# Side-chain swaps in a minibinder against an AraC family regulator

The target is a bacterial transcriptional regulator of the AraC family.

Target sequence: MSHLSPVIYGRQFRSGFTVLPRHRHGDSYLALVLSGGYEEAGDGGRHRVRPGQVVMHGAFEAHLNRYDAKGSEVLDLALPSWMELSTALMQAPDPDTAVRLAERDPNEALAFLLATMKPQSPQFIDWPDELAHAMVRDPHLRLQDWARERQLADATISRGFRQVFGIAPSAYRAQLKGRLAWRQAAGGRETLSSIAACAGFCDQAHMTHTVRAVTGRTPGAWRRHVK

Starting binder sequence: MKEEEAEKLFDKLEDIIEEYRKKTKEELKEDIDETLEKFEKIMNELRKIPTQENELRALKFLFKLWLLAPPEEREKIDEEAKKIMKGFRR

Here is the predicted structure of the unmutated complex.
Amino acid sequence: MSHLSPVIYGRQFRSGFTVLPRHRHGDSYLALVLSGGYEEAGDGGRHRVRPGQVVMHGAFEAHLNRYDAKGSEVLDLALPSWMELSTALMQAPDPDTAVRLAERDPNEALAFLLATMKPQSPQFIDWPDELAHAMVRDPHLRLQDWARERQLADATISRGFRQVFGIAPSAYRAQLKGRLAWRQAAGGRETLSSIAACAGFCDQAHMTHTVRAVTGRTPGAWRRHVK
Amino acid sequence: MKEEEAEKLFDKLEDIIEEYRKKTKEELKEDIDETLEKFEKIMNELRKIPTQENELRALKFLFKLWLLAPPEEREKIDEEAKKIMKGFRR
């Protein structure tokens, strides 16, 4: 169900009640909501995004969007690949200026947003959000142990998590591990076998398959990247 | 206090940006390596005070440098910024 979709930059409108299923992009970008709103559930958590708020997305981060009844207008801006924050949600106090600047030069809009926006705290603390956070924090998390500690049946976890995040918990974890492994392979000098262990894969072959599924390239290809 | 230490580090980044902004076109290209070294040193100290606000401000200064530098030097800044920001994330 995950797809590598191109980012279409600039002002975009999504019609009301639209659900964009879980998808990912190779590029980093941000979305500033100008009107309406949506609920997003993804690798960066679950957020209710309203006018004046910004969500930042890193490369290969995946998410699902559920748009409000009136839809939403957003401004999408490209980010340099290194520009990713620990939390995805920000408040932009002056979105009209950002829009005006973007009409001339998207980089000026981005500089303005970076200078003026403030981080926002997460809004959702239900058990699917707790599980998502736990998987992000611990690539070695055992789902059965997590479920048992909270007296939740496996079927309840699978169905409830999929309802919120659009993917089964085990597949979500695999994709997070793949993205972590990709980041380490592309950005570091650790051996691929060490990366697999650190990211929580049972072996290098499993890591390779997962990184390729998430990013379209093997960890070795990313390591050899000459750009 | 750590908040005061962070502000002093950001003041140093602002000084570096303002010095770089005043350079001629040739100097911007010639001095980018030295400027990145100064940035990296300060960013290493900022990573010892890792708050969301400090992370956002670090991104702001890296992007300011990215905008000021000649476009042909942006790939170099991209590579250094990746290293710097990796240290802010867990």

Every structure described here, and every gain, loss or lack of change in binding, was computed rather than measured.

## K82Y and M85I

The predicted effect of K82Y with M85I was much weaker binding than in the starting design, which served as the first baseline. Both swaps lay in binder helix 4. Y82 kept the lysine's packing against target W82 and added a hydrogen bond to target S81, while I85 met target G187 where the methionine had only grazed W82.

However, the binder shifted. Its W66 reached target P80 and W82, but its Q52 left target P119 and its E55 left target L85 and S86. Those losses may have outweighed the gains, and the swaps were discarded.

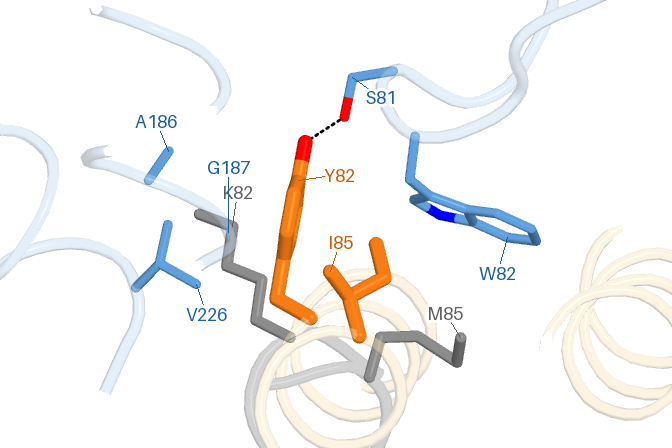
K82Y and M85I near target S81, W82 and G187, with the old binder laid onto the new pose, old side chains in gray, new ones in orange and target residues in blue. Each close-up shows one of several predicted models, with close polar atoms joined by dashes; the description keeps to bonds found in a majority of the models.

## F63H

Through F63H, the binder's predicted affinity fell. In binder helix 3, F63 had rested against a largely nonpolar patch formed by target P80, W82, M83, N107, L110, A111 and L114. Histidine kept much of this packing and hydrogen-bonded to the N107 backbone, but lost P80 and W82. A smaller, more polar ring probably suited these surroundings less well, so F63 stayed.

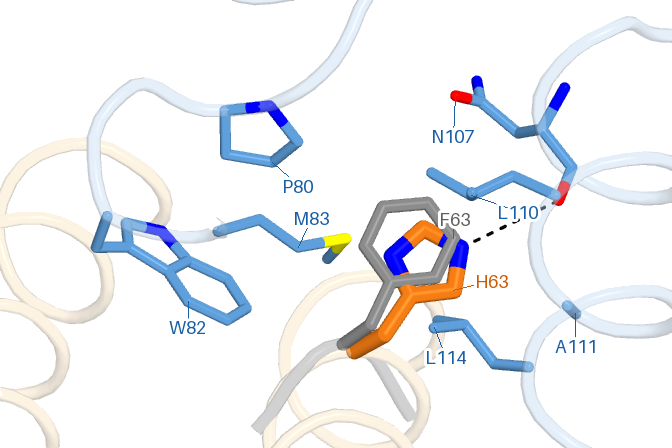
F63H among target P80, W82, M83, N107, L110, A111 and L114.

## E55M

The E55M candidate was classed as strongly affinity-reducing in the predictions. The helix 3 glutamate had packed against target L85 and hydrogen-bonded to target S86, whereas methionine found no lasting partner. The binder moved, gaining a hydrogen bond from its K82 to target S81 but losing contacts with target A115, M117 and P119. E55 may have helped hold the helix in position, and it was retained.

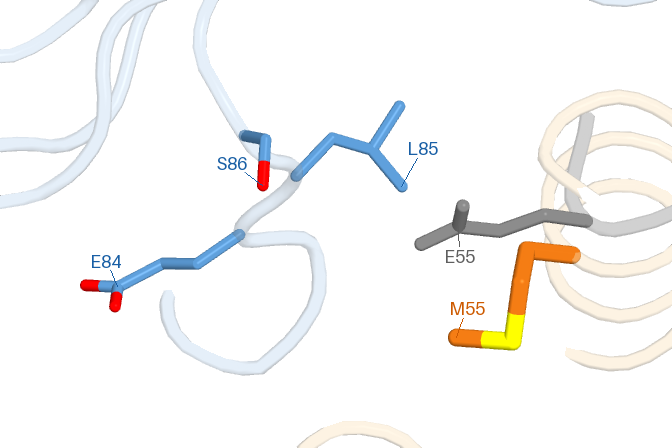
E55M beside target E84, L85 and S86.

## F63L

The expected effect of F63L was much weaker binding. Leucine reached only target L110, A111 and L114, giving up P80, W82, M83 and N107. Binder E55 and L56 also lost their links to target S86 and M117, although binder R89 gained a hydrogen bond to the target E84 backbone. Since even histidine had fared better, a broad, flat ring seemed to matter here beyond hydrophobicity alone. The baseline stood.

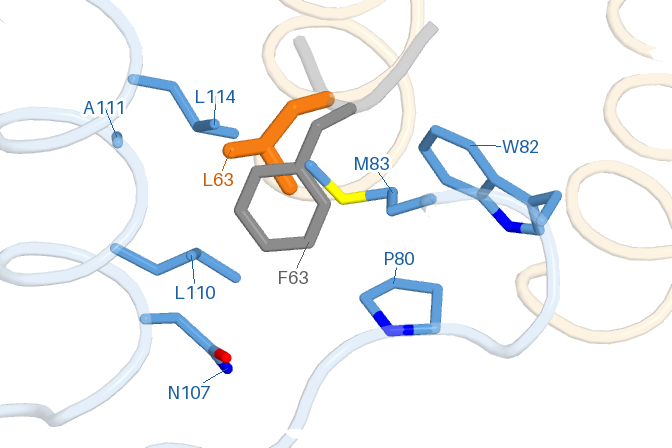
F63L with target P80, W82, M83, N107, L110, A111 and L114.

## L59P and M85D

With L59P and M85D, modelled affinity dropped sharply, and no reliable bound arrangement emerged. Binder L59 had packed against target W82, M83 and L85, while binder M85 had only brushed W82. Proline lacks the backbone NH needed within a helix, and aspartate put a charge where a nonpolar group had been. Either could have been disruptive, and neither was kept.

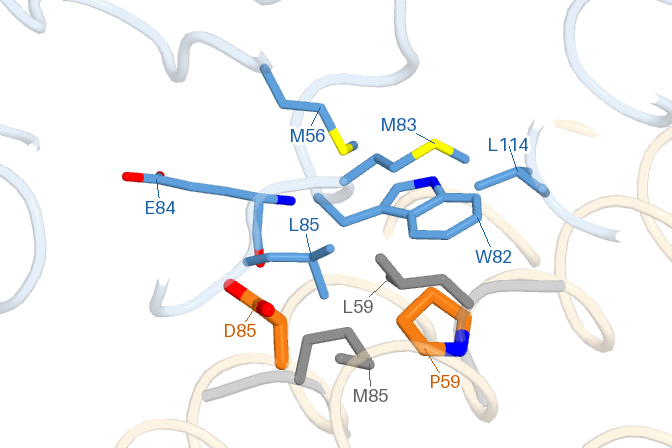
L59P and M85D laid onto the earlier design's pose, near target W82, M83 and L85.

## K60Y

The predictions classed K60Y as affinity-enhancing. This helix 3 position touched target L114 and A115 both before and after the swap, and the salt bridge from binder R89 to target E84 disappeared, so the contacts alone did not explain the gain. Plausibly, an aromatic ring covered these nonpolar residues better than a flexible, charged lysine. The K60Y design became the baseline.

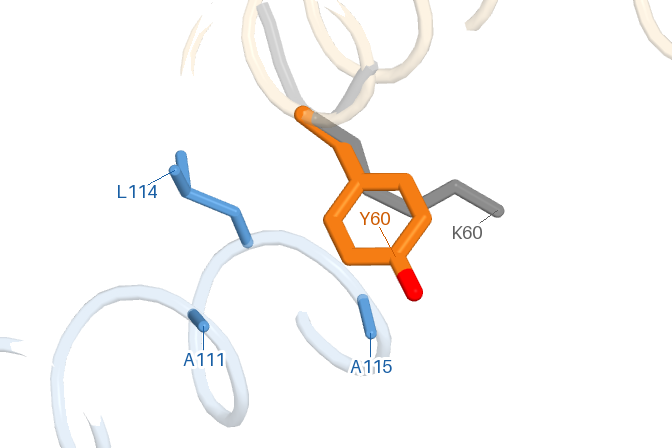
K60Y beside target A111, L114 and A115.

## E53M and L56N

The computed result of E53M with L56N was far weaker binding than the new baseline's. In helix 3, M53 packed against target P119, which the glutamate had scarcely reached. N56 gave up the leucine's packing on target M117 and only skimmed M90, L114, M117 and P119. A short polar amide seems a poor match for that hydrophobic surface, although the swaps were not tested separately. Both were dropped.

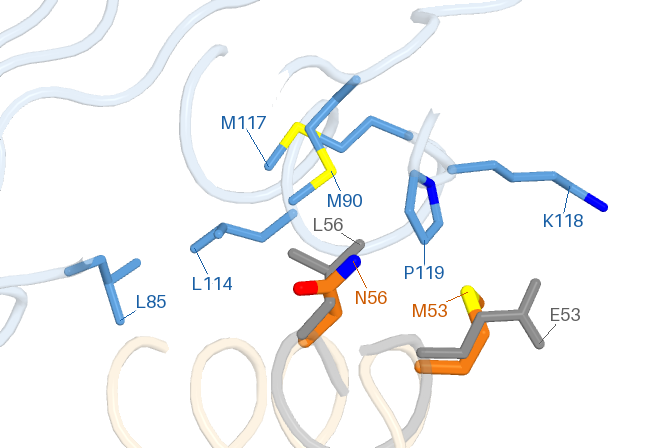
L56N and E53M near target M90, L114, M117, K118 and P119.

## E53P and F63D

When the binder carried E53P and F63D, its computed affinity fell steeply and it could not be placed on the target with confidence. Binder E53 had made only glancing contact with target K118 and P119, but proline could have strained helix 3. Aspartate replaced the ring at binder position 63 with a small charged group, which would be costly to bury against target M83, L110 and L114. The baseline was unchanged.

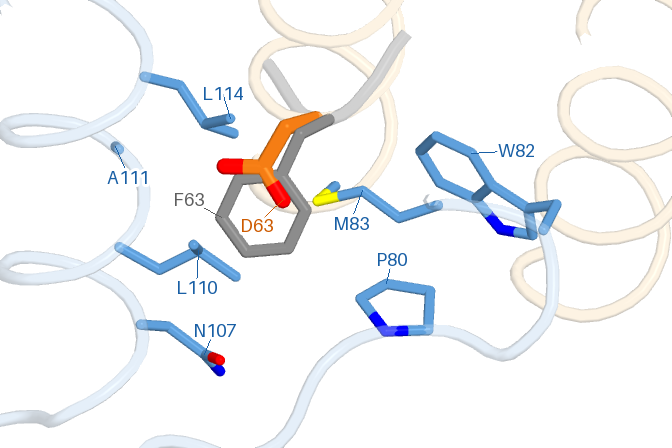
F63D laid onto the earlier design's pose, among target P80, M83, L110 and L114.

## E55R and Y60M

The candidate combining E55R and Y60M was rated strongly affinity-reducing by the modelling, again without a dependable pose. Arginine reversed the charge of the binder residue that had met target L85 and S86, while methionine removed the ring lying on target L114 and A115. Earlier results suggested that both positions mattered, but their shares of this loss could not be separated. E55 and Y60 stayed.

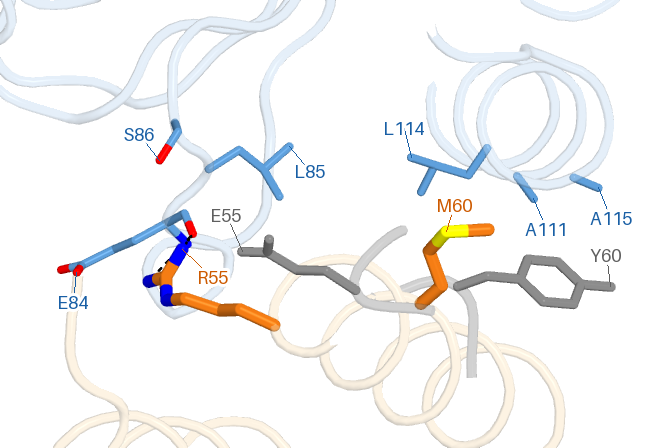
Y60M and E55R with target L85, S86, L114 and A115.

## L56I and L59I

The predicted effect of L56I with L59I was binding neither stronger nor weaker. Binder position 56 traded target M117 for L85, M90, L114 and P119. Position 59 kept target M83 and L85 and exchanged W82 for L114, and binder K86 gained a salt bridge to target E190. Isoleucine preserves leucine's size and hydrophobicity, which probably let the packing rearrange at little cost. With no clear gain, the leucines remained.

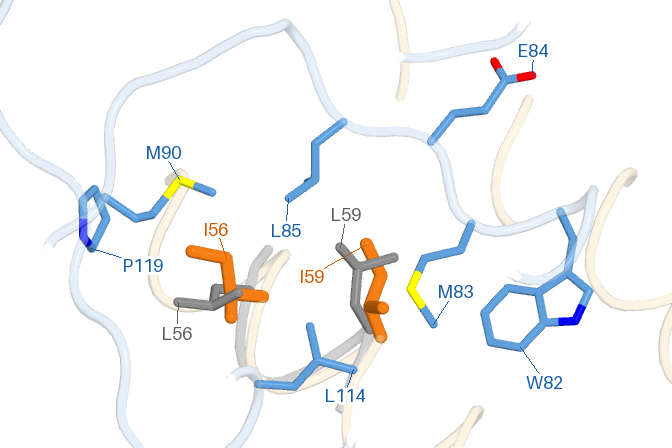
L59I and L56I near target W82, M83, L85, M90, L114 and P119.

## E55M and F63L

Through E55M and F63L together, expected affinity fell a long way, as it had with each alone in the starting design. The binder shifted: M55 had no stable contact in place of target L85 and S86, and L63 only grazed target L85 and L114 instead of covering the phenylalanine's patch. Binder L56 also left target M117. Having Y60 did not rescue these swaps, and they were set aside.

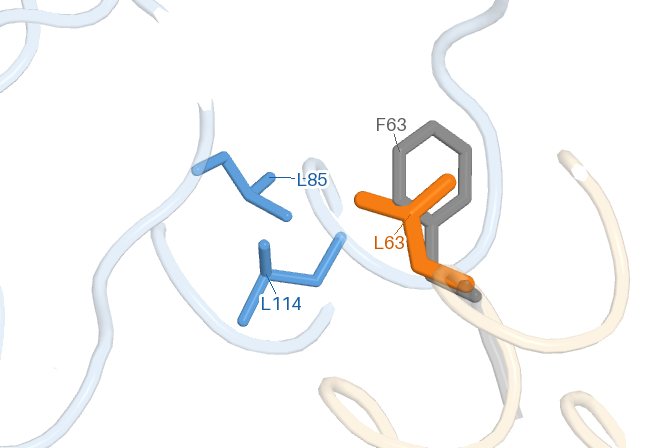
F63L near target L85 and L114, with the old binder laid onto the new pose.

## Q52H

The computation classed Q52H as affinity-neutral. In helix 3, histidine packed against target P119 just as glutamine had, suggesting that either polar side chain could supply this contact. Binder L56 also reached P119, and binder R89 hydrogen-bonded to the target E84 backbone, without evident benefit. Q52 was kept.

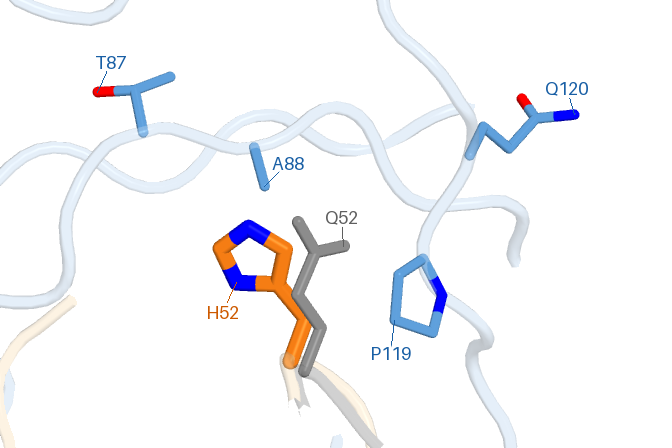
Q52H beside target T87, A88, P119 and Q120.

## L67F and A81L

The modelled effect of L67F with A81L was weaker binding. Both larger side chains kept their old partners, F67 in helix 3 against target N107 and L81 in helix 4 against target W82. Binder W66 and M85 gained packing on target P80 and W82, respectively. However, binder D78 lost its hydrogen bond to W82, and binder E55 lost its packing on target L85. The extra bulk may have disturbed a close fit, and the pair was not adopted.

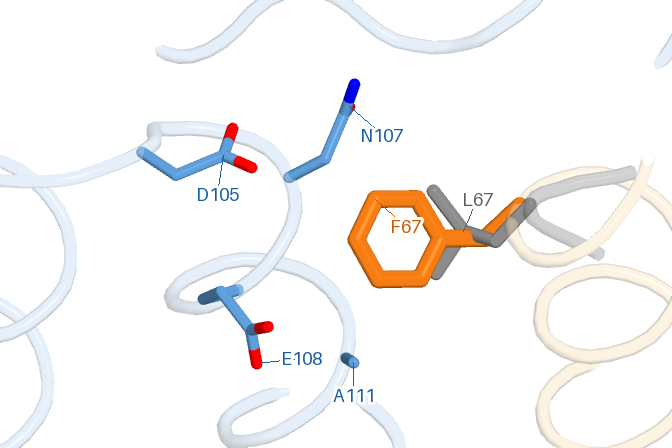
L67F near target D105, N107, E108 and A111.

## L59F and L67H

With L59F and L67H, predicted affinity declined. Binder F59 touched the same target residues as the leucine, W82, M83 and L85. Binder H67 kept target N107 and added packing on E108 and a hydrogen bond to D105. These contacts did not account for the decline, though a rigid ring may have fitted awkwardly at either position. The baseline held.

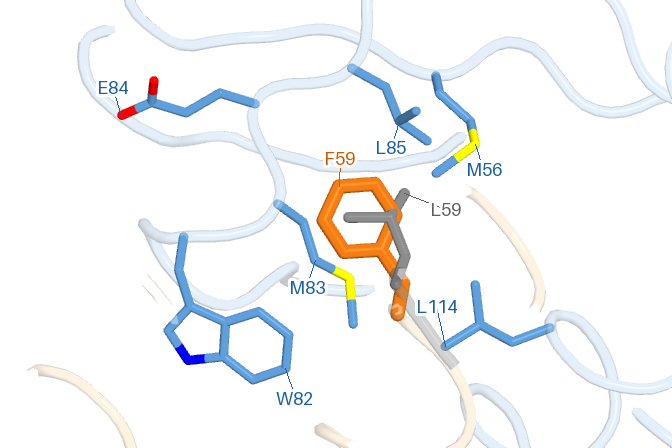
L59F beside target W82, M83 and L85.

## R89E

R89E was classed as neutral for predicted affinity. The arginine in binder helix 4 had sat near target R183, a like charge, and glutamate turned that encounter into a salt bridge. Water screens exposed charges, which may be why the more complementary pairing made little difference. R89 stayed.

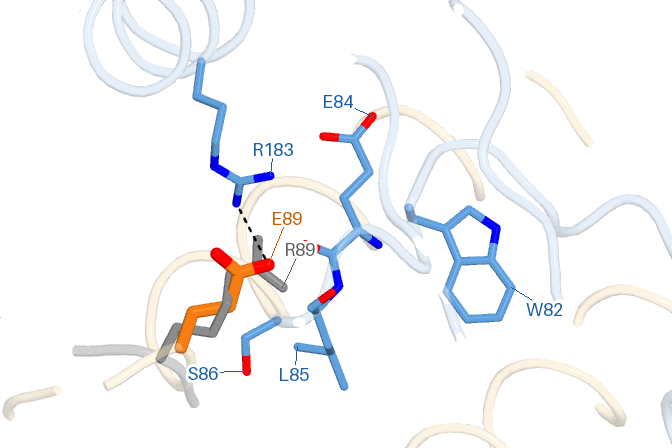
R89E near target E84, S86 and R183.

## L67M and K86F

The expected effect of L67M with K86F was stronger binding. Flexible M67 in helix 3 kept target N107 and added E108. In helix 4, K86 had only brushed target G187, G188 and E190, whereas F86 packed against W182, R183, A186 and G187. Binder E5 and R90 also formed salt bridges with target R189 and E190, respectively, and binder K83 met target V226.

The phenylalanine appeared to extend the interface onto another target helix, but neither swap was tried alone, so the credit belonged to the pair. Both were carried forward.

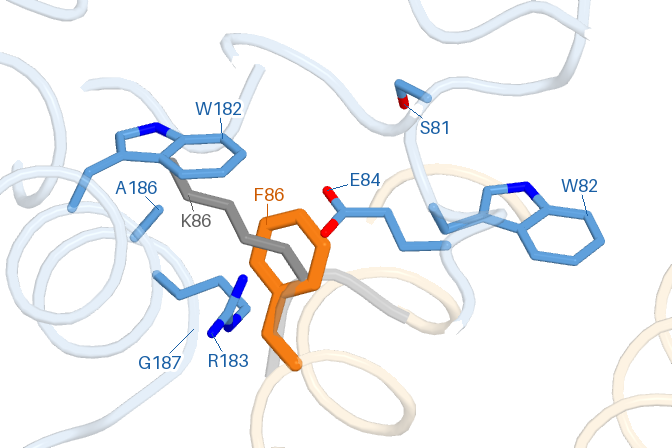
K86F against target W182, R183, A186 and G187, with the old binder laid onto the new pose.

## The resulting design

The best design overall carried K60Y, L67M and K86F. It was predicted to bind better than the starting design, with a confidently modelled interface.

Final binder sequence: MKEEEAEKLFDKLEDIIEEYRKKTKEELKEDIDETLEKFEKIMNELRKIPTQENELRALYFLFKLWMLAPPEEREKIDEEAKKIMFGFRR

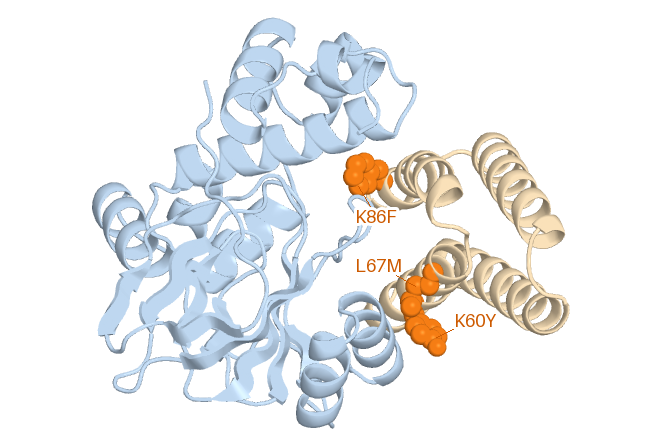
The whole final complex, with the target in pale blue, the binder in pale orange and the side chains changed from the start as orange spheres.

## What this target wants from a binder

The predictions favored a hydrophobic face on binder helix 3, centered on phenylalanine at 63 against the target patch spanning P80 to M83 and N107 to L114. Around it, they favored tyrosine at 60 over target L114 and A115, and leucines at 56 and 59, where a pair of isoleucines was also tolerated. Glutamate was preferred at binder position 55, beside target L85, although its hydrogen bond to S86 was absent from the final model.

Target W82 was enclosed by binder L59, L62, F63, W66, D78 and A81, with D78 supplying a hydrogen bond. Methionine at binder position 67 and phenylalanine at 86 were favored together, the latter covering target W182, R183, A186 and G187. Binder positions 52 and 89 tolerated the alternatives tried.

The predictions argued against shrinking F63, making it polar or replacing E55. Evidence from paired swaps also cautioned against prolines in helix 3, asparagine at 56, and added bulk at 59, 67 or 81 in the form of rings or a larger aliphatic group. An extra hydrogen bond or salt bridge was not enough to raise predicted affinity, especially when existing packing was lost.